Designing an antibody Fv against a DUF2249 protein

The starting design is an antibody Fv that rests loops from its heavy chain (HC) and light chain (LC) against the helices and neighbouring loops of its target, a DUF2249 domain-containing protein from Verrucomicrobiota. All structures and outcomes here are computed predictions, and none has been measured.

Target sequence: MIEHGFTIDVRGLEPPQPMVRILEKLASMPKGSVLKAHTDRRPVHLLDILNMRGFTATTEEQPDGSFITTIRC

Starting design: VH: QVQLQQSGPELVRPGASVKMSCKASGYTRTSQVIHWVKQRPGQALEWIGMIIPVIEEATLNQKFRGKATLNVDKSSNTAYMQLSSLTSEDSAVYYCARFGDKAHYWGQGTTLTVSS VL: DIQMTQSPASLSASVGETVTITCRASENIRNWLTWYQQKQGKSPQLLVYNAKKLAEGVPSRFSGSGSGTQFSLKINSLQPEDFGGYFCQHRFDLPLTFGGGTKLEVK

Residues are numbered sequentially along each chain, not by an antibody scheme. Binder residues carry HC or LC, and all others belong to the target.

The heavy chain covers a largely hydrophobic patch. HC His35 and HC Met50 lie against Pro16, HC Val33 and HC Ile52 against Val20, and HC Ile55 against Leu23 and Arg53. HC Glu57 touches Ile49 and forms a salt bridge with Arg53. On the light chain, LC Trp32 covers Glu14 and Pro15, LC Arg91 forms a salt bridge with Glu14, and LC Asp93 hydrogen-bonds to His45. LC Phe92 rests on Arg41, which also has the like charge of LC Arg30 nearby.

Each candidate is made from, and compared with, the best design so far, called the parent sequence.

1. Q: What follows from mutating HC isoleucine 55 to valine and HC glycine 100 to glutamate? A: The candidate ranks better and becomes the parent sequence. In CDR-H2, the shorter HC Val55 keeps the Leu23 contact and the backbone hydrogen bond to Arg53, but no longer packs against that arginine. HC Glu100 in CDR-H3, like the glycine before it, makes no lasting contact. The contacts do not explain the gain, and neither mutation can be credited alone.

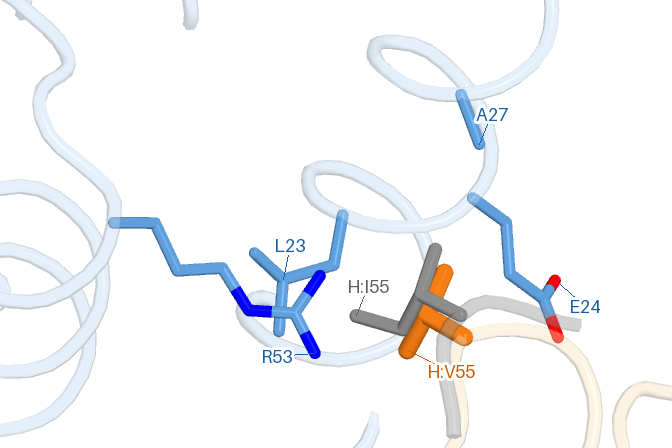
HC isoleucine 55 to valine, with the old side chain in gray, the new one in orange, and target Leu23, Glu24, Ala27 and Arg53 in blue. These views use one predicted model apiece and draw its polar contacts as dashes; the discussion ignores those that don't recur across predictions.

2. Q: How does HC isoleucine 52 to tyrosine fare alongside LC arginine 91 to lysine? A: It is far inferior by the score, and the parent sequence stays. HC Ile52 in CDR-H2 normally meets Val20, while LC Arg91 in CDR-L3 pairs with Glu14. The candidate yields no reliable model of the complex, so its contacts are unknown. Tyrosine may be too bulky, or lysine may pair less well, but both ideas are conjecture.

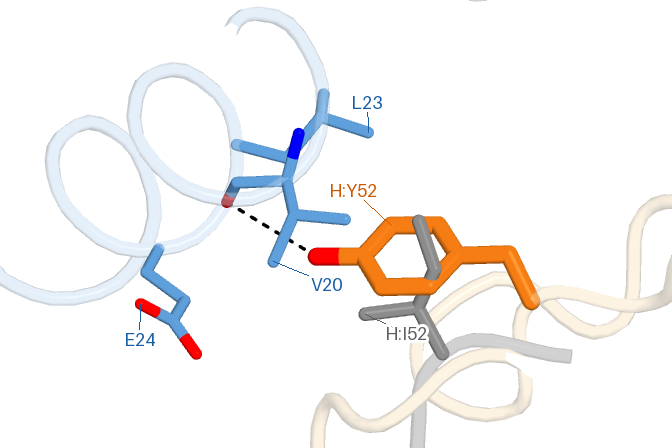
HC isoleucine 52 to tyrosine, shown with target Val20, Leu23 and Glu24.

3. Q: What does HC valine 54 to threonine do? A: This mutation is expected to enhance affinity and is carried forward. The CDR-H2 valine lies against Glu24 but offers its carboxylate no polar partner. Threonine, of nearly the same shape, keeps the contact and adds a hydrogen bond, which probably accounts for the gain. HC Val55 now also reaches Glu24, and LC Arg91 gains a hydrogen bond to the Pro15 backbone.

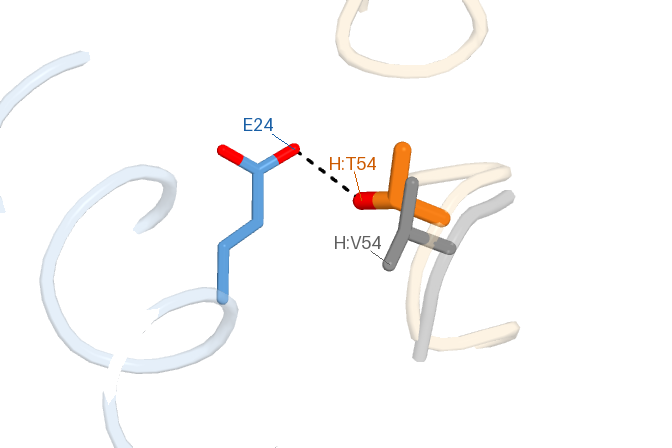
HC valine 54 to threonine beside target Glu24.

4. Q: What happens with HC valine 55 to phenylalanine and HC threonine 59 to asparagine? A: The candidate ranks far worse and is dropped. HC Phe55 still meets Leu23 and Glu24, with a backbone hydrogen bond to Arg53. Further along CDR-H2, HC Asn59 hydrogen-bonds to His45, whereas threonine only grazes Ile49. However, the binder shifts on the target, and HC Thr54 loses both its packing and its hydrogen bond with Glu24. The large ring may force that shift, though the asparagine could contribute.

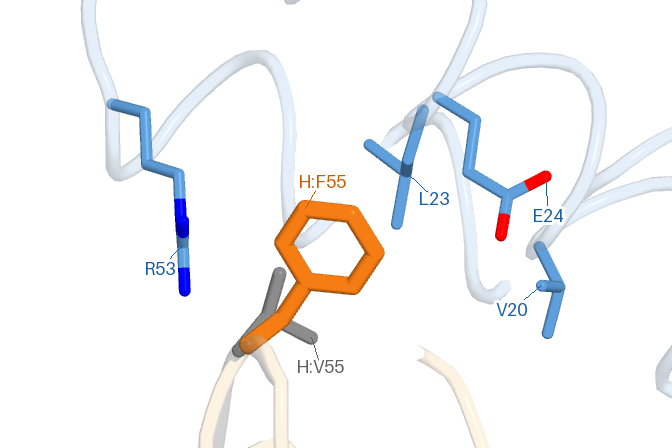
HC valine 55 to phenylalanine near target Val20, Leu23, Glu24 and Arg53, with the old binder overlaid on the new pose.

5. Q: What is the effect of HC glutamate 57 to valine? A: The result is superior by the score and becomes the parent sequence. This CDR-H2 position gives up its salt bridge with Arg53, keeps Ile49 and gains Leu23. Covering these aliphatic side chains is plausibly worth more than an ion pair that must compete with water.

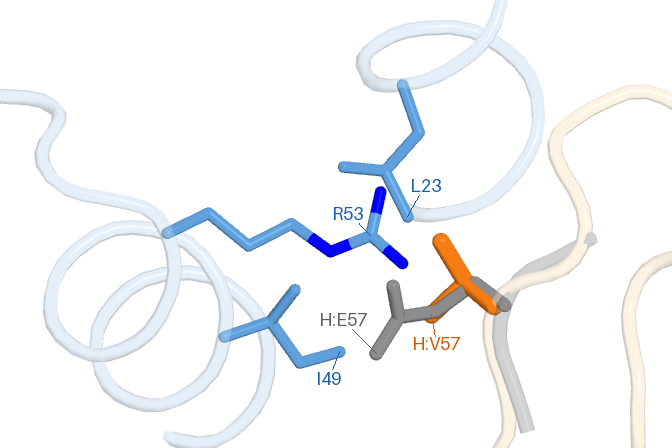
HC glutamate 57 to valine, with target Leu23, Ile49 and Arg53.

6. Q: How does LC phenylalanine 92 to tyrosine compare? A: It ranks about the same, so the parent sequence is retained. Either ring in CDR-L3 lies against Arg41, with the same backbone hydrogen bond, and the added hydroxyl finds no partner on the target. Elsewhere, the backbone hydrogen bond from HC Ser31 to Gln17 disappears at no evident cost.

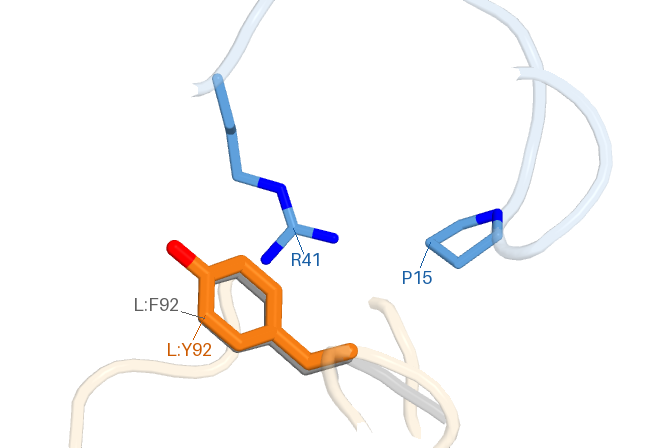
LC phenylalanine 92 to tyrosine beside target Pro15 and Arg41.

7. Q: What comes of HC aspartate 101 to phenylalanine? A: Predicted affinity is essentially unchanged, and the mutation is not kept. The CDR-H3 aspartate sits near the like charge of Glu14, which phenylalanine only brushes. The HC Ser31 bond to Gln17 is again lost. The repulsion may be mild to begin with, and the ring finds little to cover.

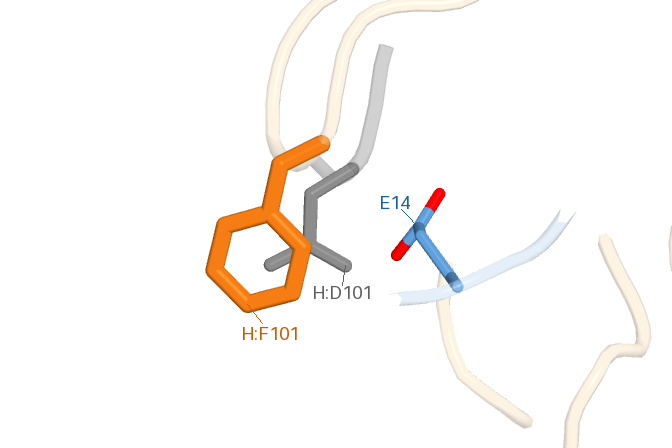
HC aspartate 101 to phenylalanine near target Glu14.

8. Q: Where does HC glutamate 100 to aspartate with LC phenylalanine 92 to valine rank? A: It ranks worse and is set aside. HC Asp100 loses the glutamate's faint contact with Glu14. LC Val92 keeps the backbone hydrogen bond to Arg41 but loses the packing, and the HC Ser31 bond to Gln17 goes too. A new salt bridge from LC Asp93 to Arg41 and relief of the LC Arg30 repulsion do not compensate. Losing a flat ring against arginine is a likely cause, although that mutation is not tested alone.

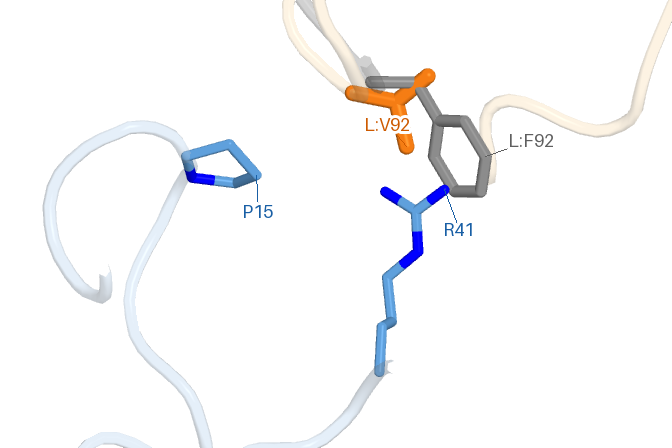
LC phenylalanine 92 to valine, with target Pro15 and Arg41.

9. Q: What results from HC valine 55 to asparagine plus HC aspartate 101 to glutamate? A: The pair is expected to reduce affinity greatly, and neither is kept. HC Asn55 only skims Leu23, Glu24 and Ala27, whereas valine sits against the first two, and HC Glu101 hardly reaches Glu14. HC Val57 loses Leu23 and HC Ser31 its bond to Gln17, though packing appears elsewhere on Pro16, Val20 and Glu24. A polar amide at the hydrophobic patch probably loosens the cover over Leu23, but the glutamate may share the blame.

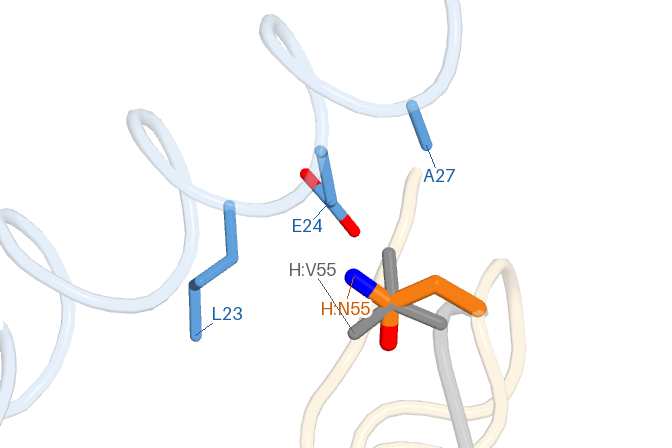
HC valine 55 to asparagine beside target Leu23, Glu24 and Ala27.

10. Q: How do LC arginine 91 to histidine and LC aspartate 93 to leucine perform together? A: By the score they are far inferior, and the parent sequence stands. LC His91 only grazes Glu14 and Pro15, giving up the arginine's salt bridge and hydrogen bond. LC Leu93 trades the hydrogen bond to His45 for glancing contact with Pro15 and Arg41. The HC Ser31 bond to Gln17 is also absent. Removing polar anchors at both CDR-L3 positions likely explains the fall, without showing which matters more.

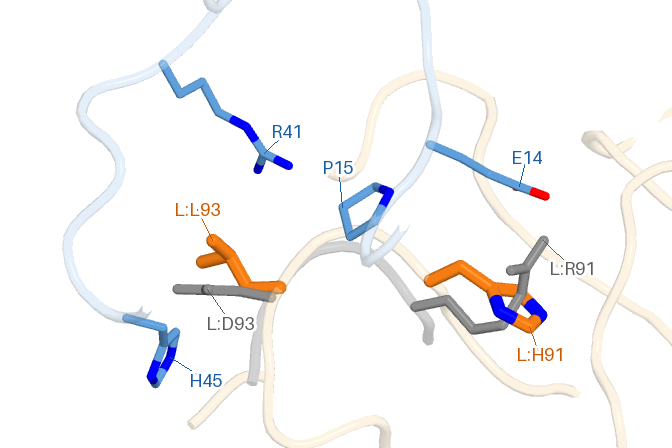
LC arginine 91 to histidine and LC aspartate 93 to leucine, with target Glu14, Pro15, Arg41 and His45.

11. Q: What does HC phenylalanine 99 to glutamate bring? A: The candidate is level by the score and is not adopted. This CDR-H3 position goes from brushing Glu14 to brushing Pro15, Pro16 and Gln17. HC Asp101 leaves Glu14 for a salt bridge with Arg21, and backbone hydrogen bonds form from HC Ser31 to Glu24 and from HC Val55 to Arg53. These additions bring no net benefit, perhaps because stripping water from the new carboxylate offsets them.

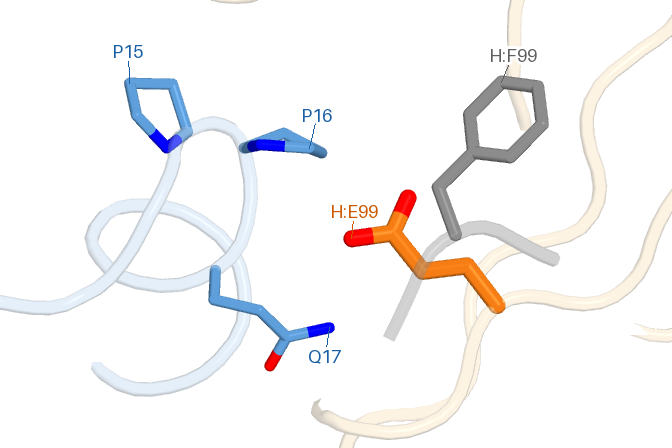
HC phenylalanine 99 to glutamate near target Pro15, Pro16 and Gln17, with the old binder overlaid on the new pose.

12. Q: What is the outcome of HC isoleucine 52 to leucine with HC phenylalanine 99 to tyrosine? A: It ranks far worse and is discarded. HC Leu52 still meets Val20, now joined by HC Val33. HC Tyr99 loses the faint Glu14 contact, and HC Ser31 its bond to Gln17. These modest changes do not explain so large a drop.

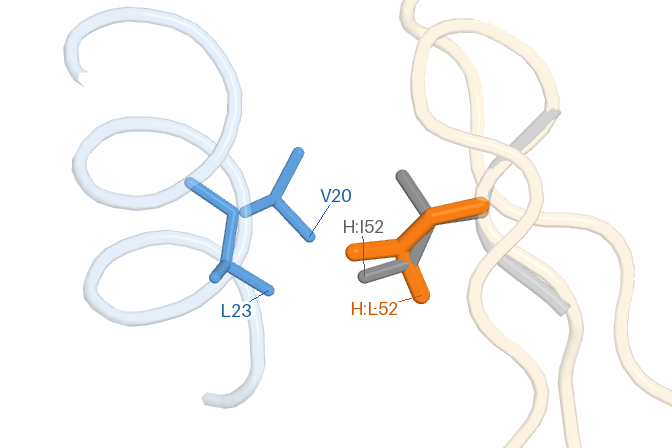
HC isoleucine 52 to leucine beside target Val20 and Leu23.

13. Q: How does a candidate with HC valine 57 to tryptophan and HC phenylalanine 99 to lysine do? A: A large reduction in affinity is expected, so the parent sequence remains. HC Trp57 keeps Ile49 and reaches Met19 and Arg53, but leaves Leu23. HC Lys99 turns a marginal contact with Glu14 into a salt bridge. The indole may fit poorly where valine suffices, or the lysine may be costly to bury, and the two effects cannot be separated.

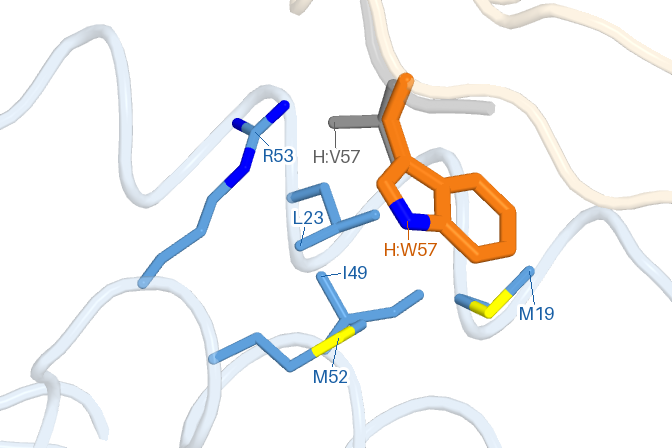
HC valine 57 to tryptophan among target Met19, Leu23, Ile49, Met52 and Arg53.

14. Q: What follows from LC arginine 91 to histidine with LC leucine 94 to phenylalanine? A: The candidate ranks better, and both mutations enter the parent sequence. LC His91 replaces the Glu14 salt bridge and the bond to the Pro15 backbone with a hydrogen bond to Glu14 and packing against both residues. LC Phe94, also in CDR-L3, loses a backbone hydrogen bond to His45 but still touches it and extends to Pro16 and Met19. The wider hydrophobic contact may drive the gain, though neither mutation is isolated. Histidine engages more closely than in candidate 10, suggesting that its fit depends on its neighbours.

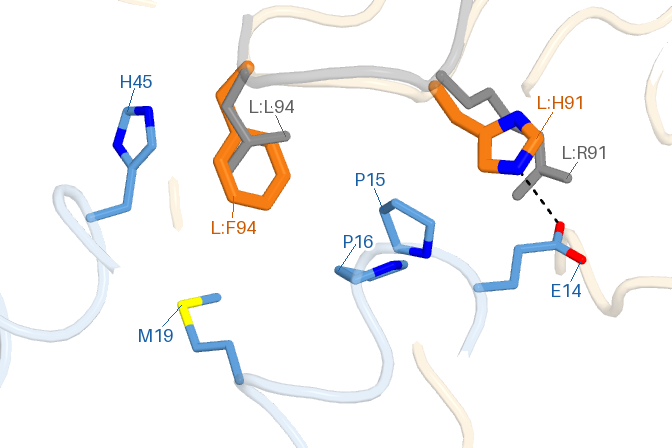
LC leucine 94 to phenylalanine and LC arginine 91 to histidine, with target Glu14, Pro15, Pro16, Met19 and His45.

15. Q: What happens with LC asparagine 50 to arginine and LC phenylalanine 92 to tyrosine? A: The ranking hardly moves, and neither is kept. In CDR-L2, asparagine just reaches Glu14, while arginine finds no stable partner. LC Tyr92 reproduces the phenylalanine's contacts with Arg41. The like-charge approach between LC Arg30 and Arg41 disappears without apparent benefit.

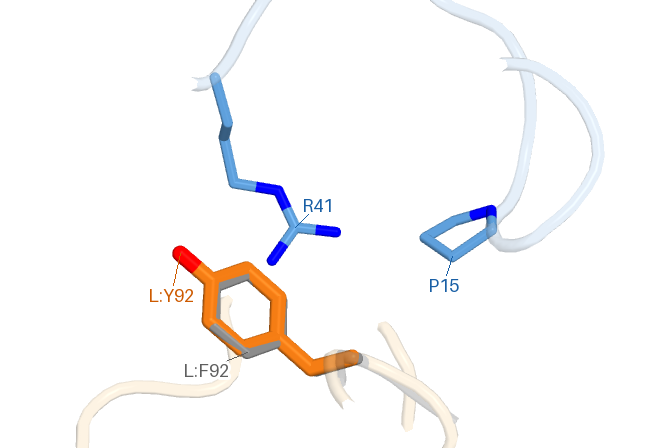
LC phenylalanine 92 to tyrosine, shown with target Pro15 and Arg41.

The best design overall is candidate 14, which ranks far better than the start and has a confidently predicted interface. Its new residues are HC Thr54, HC Val55, HC Val57, HC Glu100, LC His91 and LC Phe94.

Final design: VH: QVQLQQSGPELVRPGASVKMSCKASGYTRTSQVIHWVKQRPGQALEWIGMIIPTVEVATLNQKFRGKATLNVDKSSNTAYMQLSSLTSEDSAVYYCARFEDKAHYWGQGTTLTVSS VL: DIQMTQSPASLSASVGETVTITCRASENIRNWLTWYQQKQGKSPQLLVYNAKKLAEGVPSRFSGSGSGTQFSLKINSLQPEDFGGYFCQHHFDFPLTFGGGTKLEVK

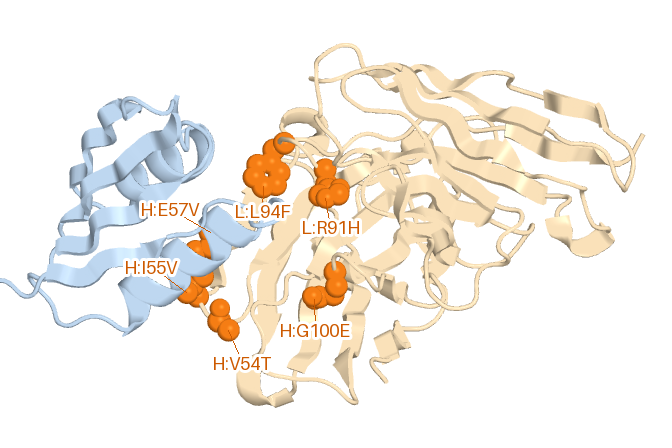
The whole final complex, with the target in pale blue, the binder in pale orange and the side chains that differ from the start as orange spheres.

Against this target, the predictions favor compact, beta-branched side chains in CDR-H2: HC Ile52 on Val20, HC Val55 on Leu23 and Glu24, HC Val57 on Leu23 and Ile49, and HC Thr54 offering a hydroxyl to Glu24. HC Met50 covers Pro16, while HC Ser31 hydrogen-bonds to Gln17, Arg21 and Glu24. In the light chain they favor rings and well-placed polar groups: LC Trp32 and LC His91 on Glu14 and Pro15, phenylalanine or tyrosine at LC 92 against Arg41, LC Asp93 bonded to His45, and LC Phe94 over Pro16, Met19 and His45.

The predictions disfavor candidates with aromatics at HC 52, 55 or 57, leucine at HC 52, asparagine at HC 55, valine at LC 92 or leucine at LC 93, although each of these comes paired with another mutation. Adding salt bridges or relieving like charges does not reliably help. Close fit over the target's prolines and aliphatic side chains appears to count for more.